# Side-chain changes in a minibinder against a prefoldin beta-like protein

An arginine, set between a phenylalanine and a leucine on a mostly hydrophobic strand, marked the site on the target, a prefoldin beta-like protein from Ceraceosorus. Neighboring helices formed the rest of the surface facing an 88-residue minibinder.

Target sequence: MSATASTKGASGSTPLSEQQVAQRFQTLRSEMTSIATKISEIEGETEEHRAVIETLKQTAATAPDRKCFRLIGGVLVERKVAEVVPTLEANVASLRQVLEALLQQYKGKEEESQALQKKYQTAQ

Starting binder: MKGVKALIKILKLKTSPPLEDESRFIIFVVELGGRVFYILVRKEGDEITADIFTDREISEKELKEIKEVAEELIEVFKEILEEAEEEQ

Computed backbone of the complex, before any changes:
Amino acid sequence: MSATASTKGASGSTPLSEQQVAQRFQTLRSEMTSIATKISEIEGETEEHRAVIETLKQTAATAPDRKCFRLIGGVLVERKVAEVVPTLEANVASLRQVLEALLQQYKGKEEESQALQKKYQTAQ
Amino acid sequence: MKGVKALIKILKLKTSPPLEDESRFIIFVVELGGRVFYILVRKEGDEITADIFTDREISEKELKEIKEVAEELIEVFKEILEEAEEEQ
């Protein structure tokens, strides 16, 4: 809760700034947990892709005409395994870009949490 | 004939930001008849496709069976996409 009107109760009889700090910590921790979960999921998908890419690169090297198939609208179209590898590598690159963005978001919230902690450590 | 004993790994990407080209995808690892197949399901624009591949040759019998699995996985993928859109 970030209300510009939160200043209406800022000078109350309770330590209102401590209550606002505690709420912000809880929100930051919840957001960081959500981001960490997304990071873990994307790391898993990246690892699955990398394992598959390793296998297919060996296949393409030993059997460059090895067939695979693409299903589009109920119709199978024949392709070569070597043609799939660039698609998987592009997927990995895209997943790593998302990972970098999520790590930046996580770091930003971690820095906000640390700055908030420093602001109120002298009260403890 | 149908490979009901497929082992399927499904990775859910909850409401992830669109990838660079706004594509979404999941790679499924499917065991059918003692063999491992990979099925990459992708959405590019309005089109959903499934690439079916493995490290060995695919027989006509295997292709018929794995096509049915791929069609089921496309429907699973659509459900995952619908859930992500509803959470926005």

All structures and binding outcomes were computed rather than measured. Each variant was built on, and compared with, the best design so far, called the incumbent. Changes always refer to the binder and came in groups, so their individual effects could only be inferred.

## 1. I27T + A50L + E71M

Variant I27T + A50L + E71M had much lower predicted affinity than the starting design. On binder strand 2, I27 had lain against target H49 and V52, with a backbone hydrogen bond to E45. Threonine offered only a hydrogen bond to H49, probably a poor exchange for nonpolar cover. Binder L50 added packing against target L71, which M71 merely grazed.

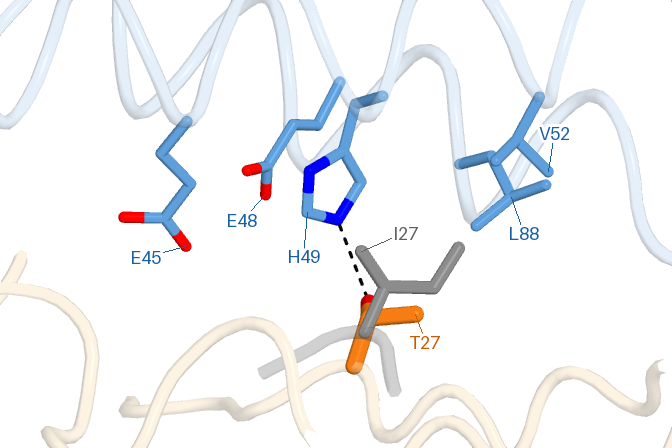
Close-up of I27T near target E45, H49 and V52, with the old side chain gray, the new one orange and target residues blue. Here and below, any dashes link polar atoms that lie close in one sampled model; the text counts only contacts that most of the models share.

## 2. K12P + D51H + A70S

The K12P + D51H + A70S variant was predicted to bind far more weakly than the incumbent. On binder strand 4, D51 had formed salt bridges with target R70 and R79. Histidine still touched R70 but lacked the negative charge, a plausible cost. Binder P12 and S70 made only marginal contact, and the pose shifted.

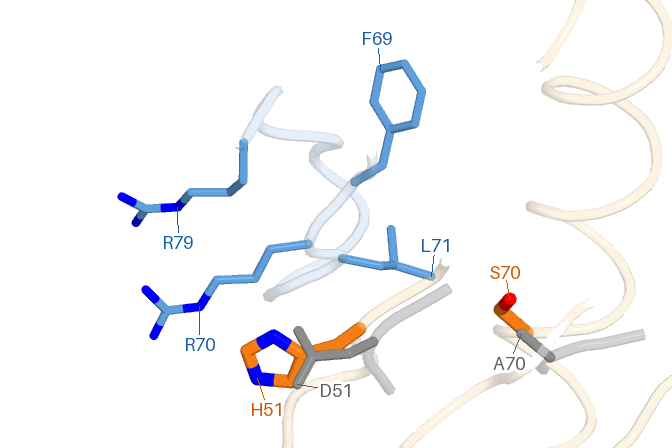
D51H and A70S with target F69, R70, L71 and R79.

## 3. L19F + V29F + F53E

With L19F + V29F + F53E, the binder was expected to hold the target much less avidly. F53, on binder strand 4, had sat among target V52, L56, C68, V84 and L88. Glutamate lost V52 and L88 and brought a charge into nonpolar surroundings, which was probably unfavorable. Binder F29 gained target E48 and V52, while F19 let go of S94.

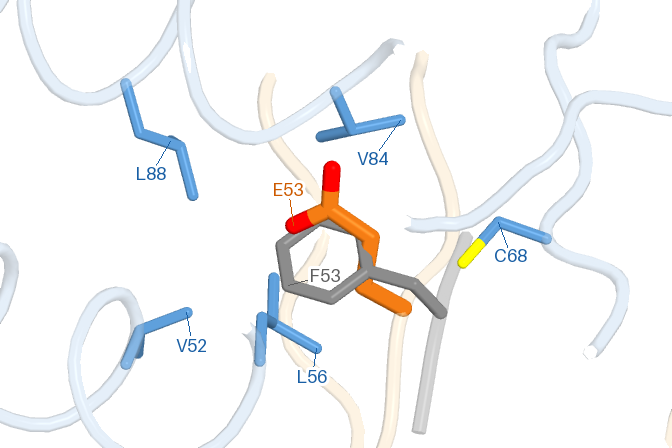
F53E among target V52, L56, C68, V84 and L88.

## 4. F25K + R42I + D55T

F25K + R42I + D55T destabilized the modelled complex. On binder strand 2, F25 had spanned target H49, N91 and L95, whereas lysine reached only N91. Isoleucine on strand 3 could not replace the hydrogen bond from binder R42 to target N91, and also lost T87. Either loss could have mattered. Binder T55 kept the backbone bond to target R66.

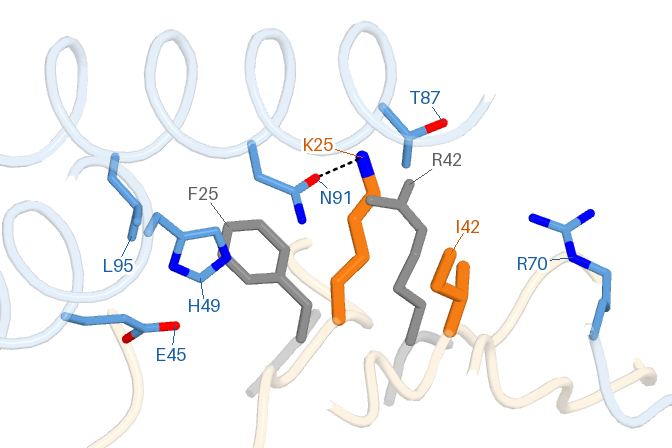
F25K and R42I with target H49, T87, N91 and L95.

## 5. L13R + I27A + D55E

For L13R + I27A + D55E, computed affinity fell sharply relative to the incumbent. Binder R13, on strand 1, traded target E41 for salt bridges to E45 and E48, and E55 added contact with target T55. Alanine at binder position 27, however, scarcely reached target H49 and V52. The pose shifted and binder R42 left target T87 and N91, so the new charge pairs apparently did not compensate.

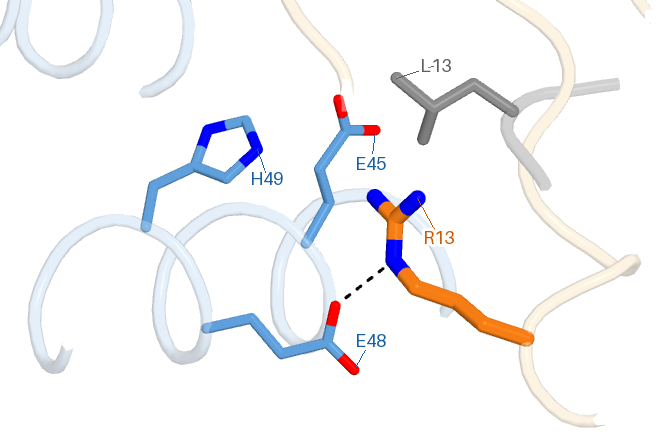
L13R near target E45, E48 and H49, with the old binder laid onto the new pose.

## 6. L11S + D51E + D55W

The complex bearing L11S + D51E + D55W was predicted to be much looser than the incumbent's. Binder E51 retained the salt bridge to target R70 but not R79, suggesting that length mattered as well as charge. Binder W55 lay against target T55 and L56, and S11 had no lasting contact. Binder I27 and F53 lost target V52 and L88, respectively.

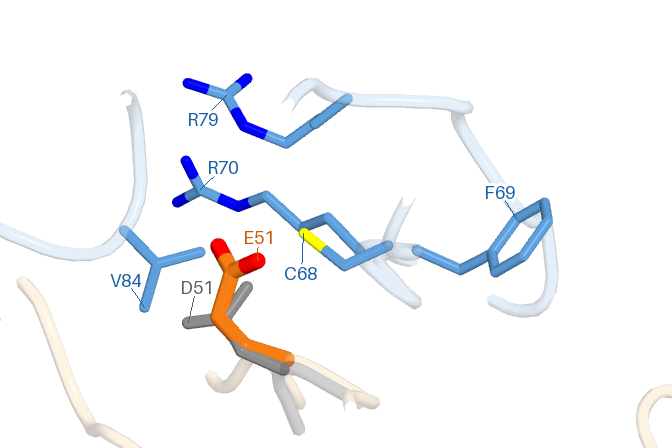
D51E with target R70, R79 and V84.

## 7. F25L + Y38V + R42N

Predicted affinity was far lower for F25L + Y38V + R42N. Each change shortened a side chain on the binder's sheet. L25 reached target L88 instead of L95, V38 only brushed target V52 where tyrosine had rested, and N42 kept the bond to target N91 without touching T87. The pose shifted, perhaps because the smaller residues fitted the target's helices less well.

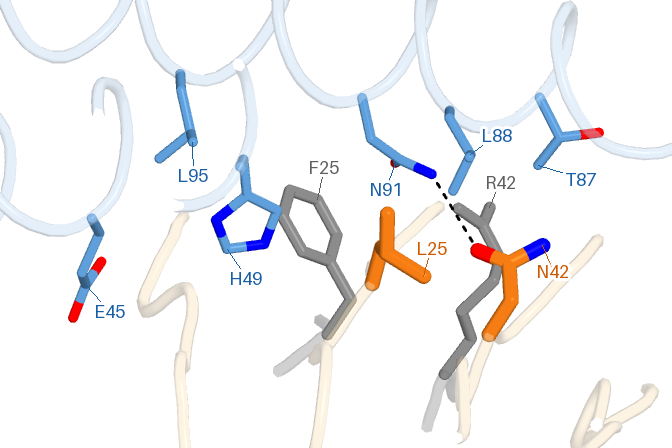
F25L and R42N with target H49, T87, L88, N91 and L95.

## 8. K9L + L11A + D55N

Against the incumbent, K9L + L11A + D55N bound much more weakly in the prediction. Binder N55, in a loop, touched target T55 but lacked the backbone hydrogen bond that D55 had made to target R66. Neither strand 1 change made steady contact. The pose moved and binder R42 lost its bond to target N91, leaving no single evident cause.

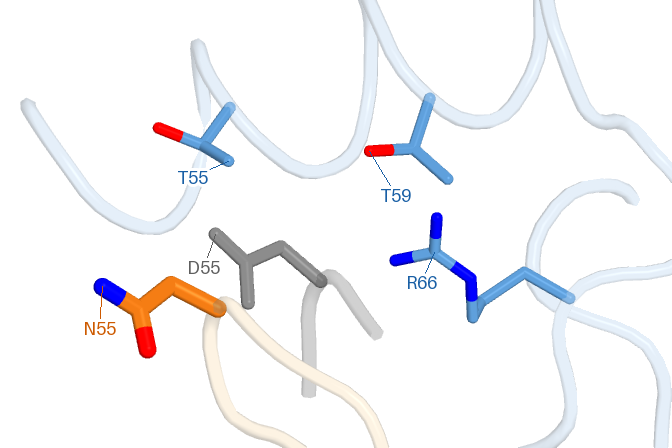
D55N near target T55, T59 and R66.

## 9. F25Y + I27A + K67V

With F25Y + I27A + K67V, modelled binding was far less avid. Binder Y25 hydrogen-bonded to target H49 but gave up N91 and L95, and A27 again made almost no contact, so strand 2 probably covered too little of the helices. On the binder's helix, V67 stayed against target L71 and L76 but lost the lysine's bond to the G74 backbone.

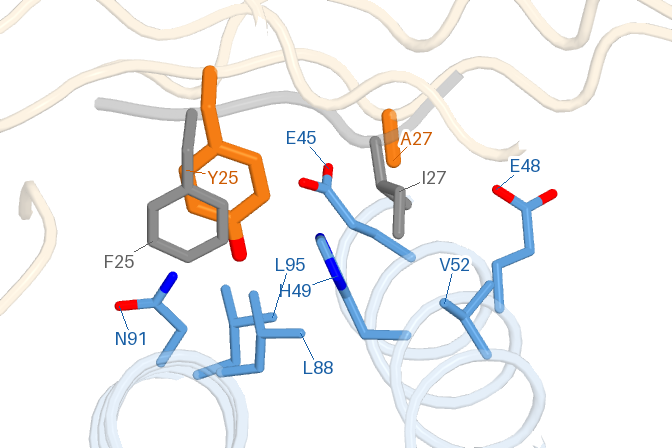
F25Y and I27A with target H49, V52, N91 and L95.

## 10. F53R + T54A + E57S

F53R + T54A + E57S greatly destabilized the predicted complex, and the binder could not be placed reliably. Binder T54 had been marginal, and E57 had rested on target R66. No new contacts could be read, but arginine, like glutamate earlier, was probably ill suited to the nonpolar patch around target L56.

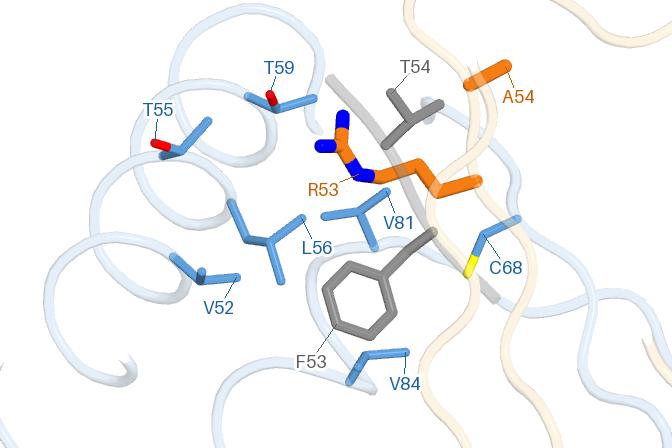
F53R and T54A with target V52, L56, C68, V81 and V84.

## 11. K9R + I27L + F53A

For K9R + I27L + F53A, predicted affinity increased, and this variant became the incumbent. Binder L27 kept target H49 and V52 and added E48, though the backbone bond to E45 disappeared. Binder A53 touched only target L56, while Y38 gained target T55 and L56, possibly using the space vacated by the ring. Position 53 thus appeared not to need bulk. Binder R9 made no stable contact.

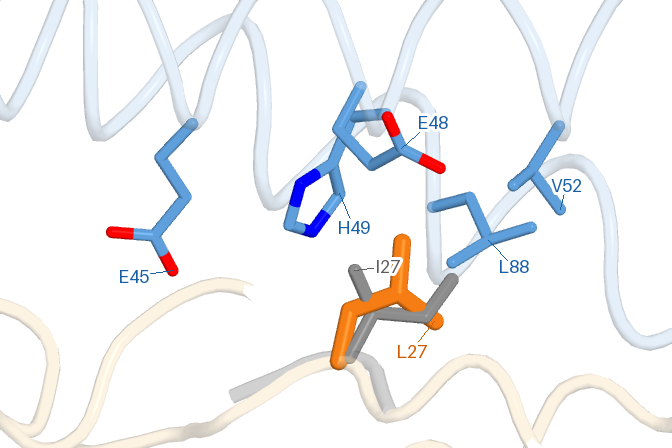
I27L with target E45, E48, H49 and V52.

## 12. K12D + L19F + L63A

The complex with K12D + L19F + L63A was computed to be looser than the new incumbent's. On the binder's helix, L63 had covered target F69 and L76, and alanine hardly reached L76, a likely loss of hydrophobic packing. Binder D12 exchanged contact with target E45 for a salt bridge to K38. Binder F19 gained target V98 as P17 lost it.

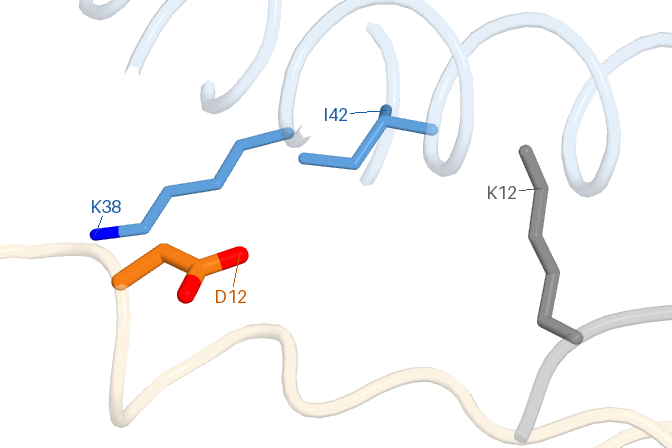
K12D near target K38 and I42, with the old binder laid onto the new pose.

## 13. K12R + K67P + E71Q

Variant K12R + K67P + E71Q had a predicted affinity similar to that of the incumbent, which was retained. Binder R12 added a salt bridge to target E48, while P67 kept target L76 but lost L71 and the bond to G74. Binder Q71 remained peripheral. Gains and losses may have cancelled, or each may have been small.

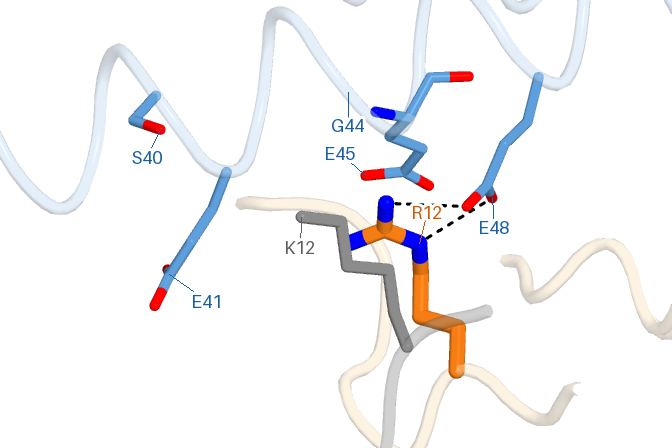
K12R with target G44, E45 and E48.

## 14. S16N + I52T + D55P

The S16N + I52T + D55P variant was expected to bind more weakly than the incumbent. Binder T52 kept its strand pairing with target F69 and added a hydrogen bond to that backbone, and P55 preserved the bond to target R66. Binder N16 made no steady contact. The pose shifted, however, separating binder P17 and L19 from target V98 and S94 and breaking a salt bridge between binder E57 and target R66, which may explain the decline.

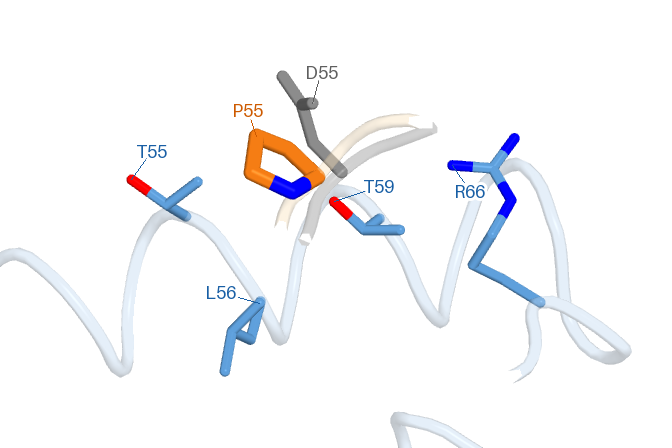
D55P near target T55, L56 and R66.

## 15. K14Y + I26M + R42Q

With K14Y + I26M + R42Q, the binder was predicted to bind more avidly, and it replaced the incumbent. On strand 1, K14 had only skimmed target E41, whereas tyrosine lay across G44, E45 and E48, where glycine plausibly left room for a ring. Binder Q42 kept the bond to target N91 and regained T87, and S16 gained a backbone bond to target E45. Binder M26 stayed off the interface, while L27 lost target V52 and Y38 lost target T55 and L56.

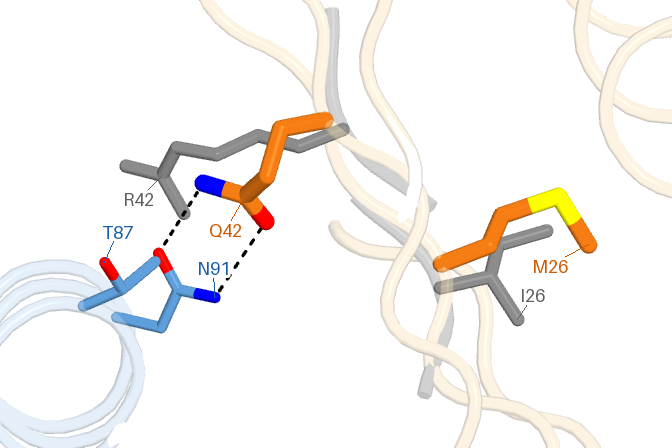
R42Q and I26M with target T87 and N91.

## 16. T49F + A50L + K67S

T49F + A50L + K67S left the modelled stability of the complex about unchanged, and the incumbent stayed. On strand 4, binder F49 touched target R70 and I72 as threonine had, and L50 kept the backbone pairing with target L71. Binder S67 largely withdrew from target L71 and L76, suggesting, as in variant 13, that the lysine was dispensable.

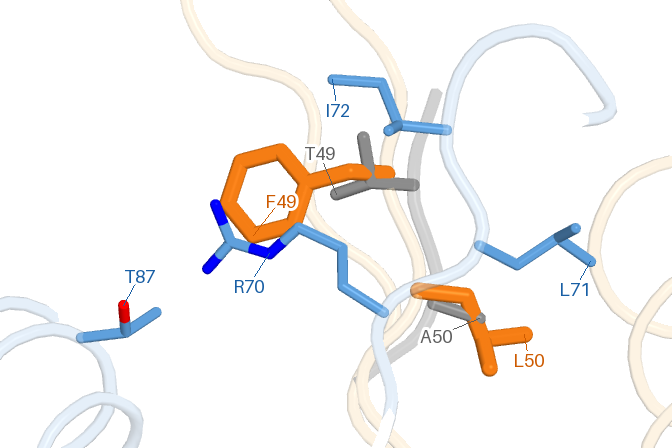
T49F and A50L with target R70, L71 and I72.

## 17. L27T + I52M + L63E

For L27T + I52M + L63E, computed affinity decreased relative to the incumbent. Binder M52 added packing against target F69, R70 and L71. However, T27 lost target E48, and E63 lost target L76 while placing a charge beside F69. Binder Y14 also left target G44 and E48. Replacing both leucines with polar residues probably outweighed the methionine's contribution.

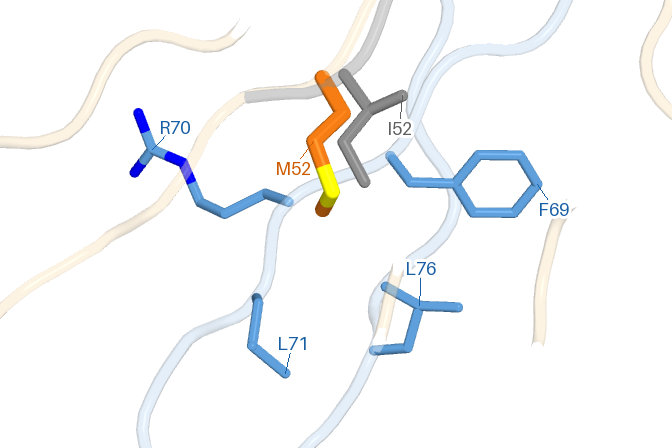
I52M with target F69, R70, L71 and L76.

## 18. L40H + R56W + L63F

The complex bearing L40H + R56W + L63F was predicted to be far looser. On strand 3, binder H40 stayed against target L88 and bonded to N91, while Q42 lost that bond. Binder F63 reached target C68 instead of L76, and I58 lost target F69, hinting that the ring fitted less well than leucine. Binder W56 added a backbone bond to target R66.

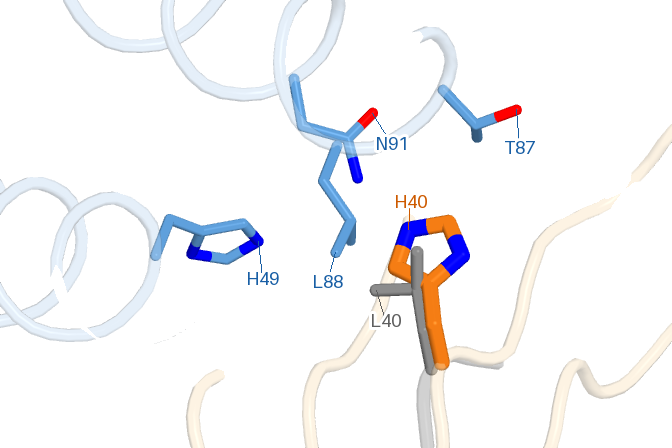
L40H with target H49, T87, L88 and N91.

## 19. K12H + K67M + I74E

Variant K12H + K67M + I74E had lower predicted affinity than the incumbent. Binder H12 gave up the lysine's salt bridge to target E48 and bonded to the G44 backbone, while Y14 lost both residues, perhaps displaced. On the binder's helix, M67 preserved contact with target L71 and L76, but E74 nearly lost the isoleucine's contact with L71, a nonpolar partner unsuited to glutamate.

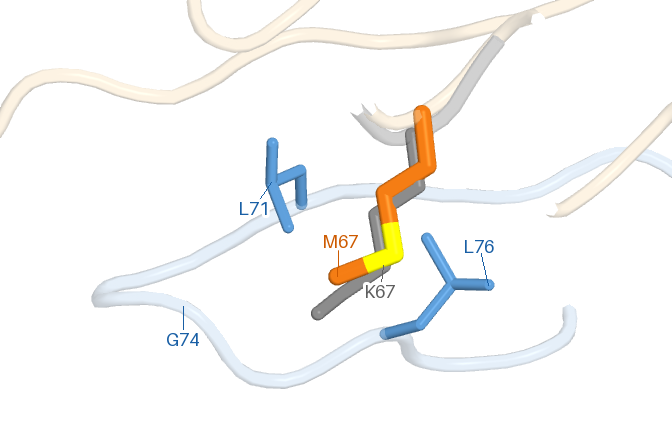
K67M with target L71, G74 and L76.

## What the predictions favored

The best design was variant 15, which carried K9R + K14Y + I26M + I27L + R42Q + F53A. It had a confidently modelled interface and was predicted to bind better than the start.

Final binder: MKGVKALIRILKLYTSPPLEDESRFMLFVVELGGRVFYILVQKEGDEITADIATDREISEKELKEIKEVAEELIEVFKEILEEAEEEQ

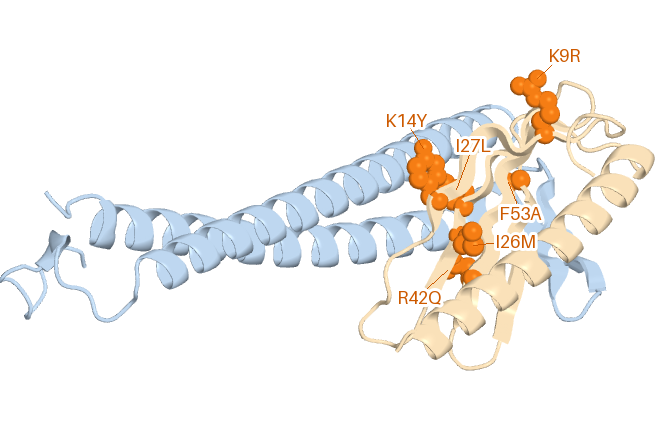
The whole final complex, with the target pale blue, the binder pale orange and side chains that differ from the start as orange spheres.

Along the target's strand, the predictions favored backbone pairing of binder positions 50 and 52 with target L71 and F69, and an aspartate at 51 facing target R70. Binder L63 and I74 supplied aliphatic cover for target F69, L76 and L71, while positions 49 and 67 appeared more permissive.

Against the target's helices, they favored binder F25 over H49, N91 and L95, leucine at 27 beside E48 and H49, and tyrosine at 14 over G44. Binder Y38 and L40 met target V52 and L88. Position 42 suited a long polar side chain bonding to target N91, position 12 a positive charge near target E48, and position 53 an uncharged residue, with alanine sufficing.

The changes to avoid, all inferred from grouped edits, were charge at binder position 53, small or polar residues at 27, and replacement of F25, D51, D55 or L63. For D55, whose backbone bond usually survived, the contacts gave no clear reason.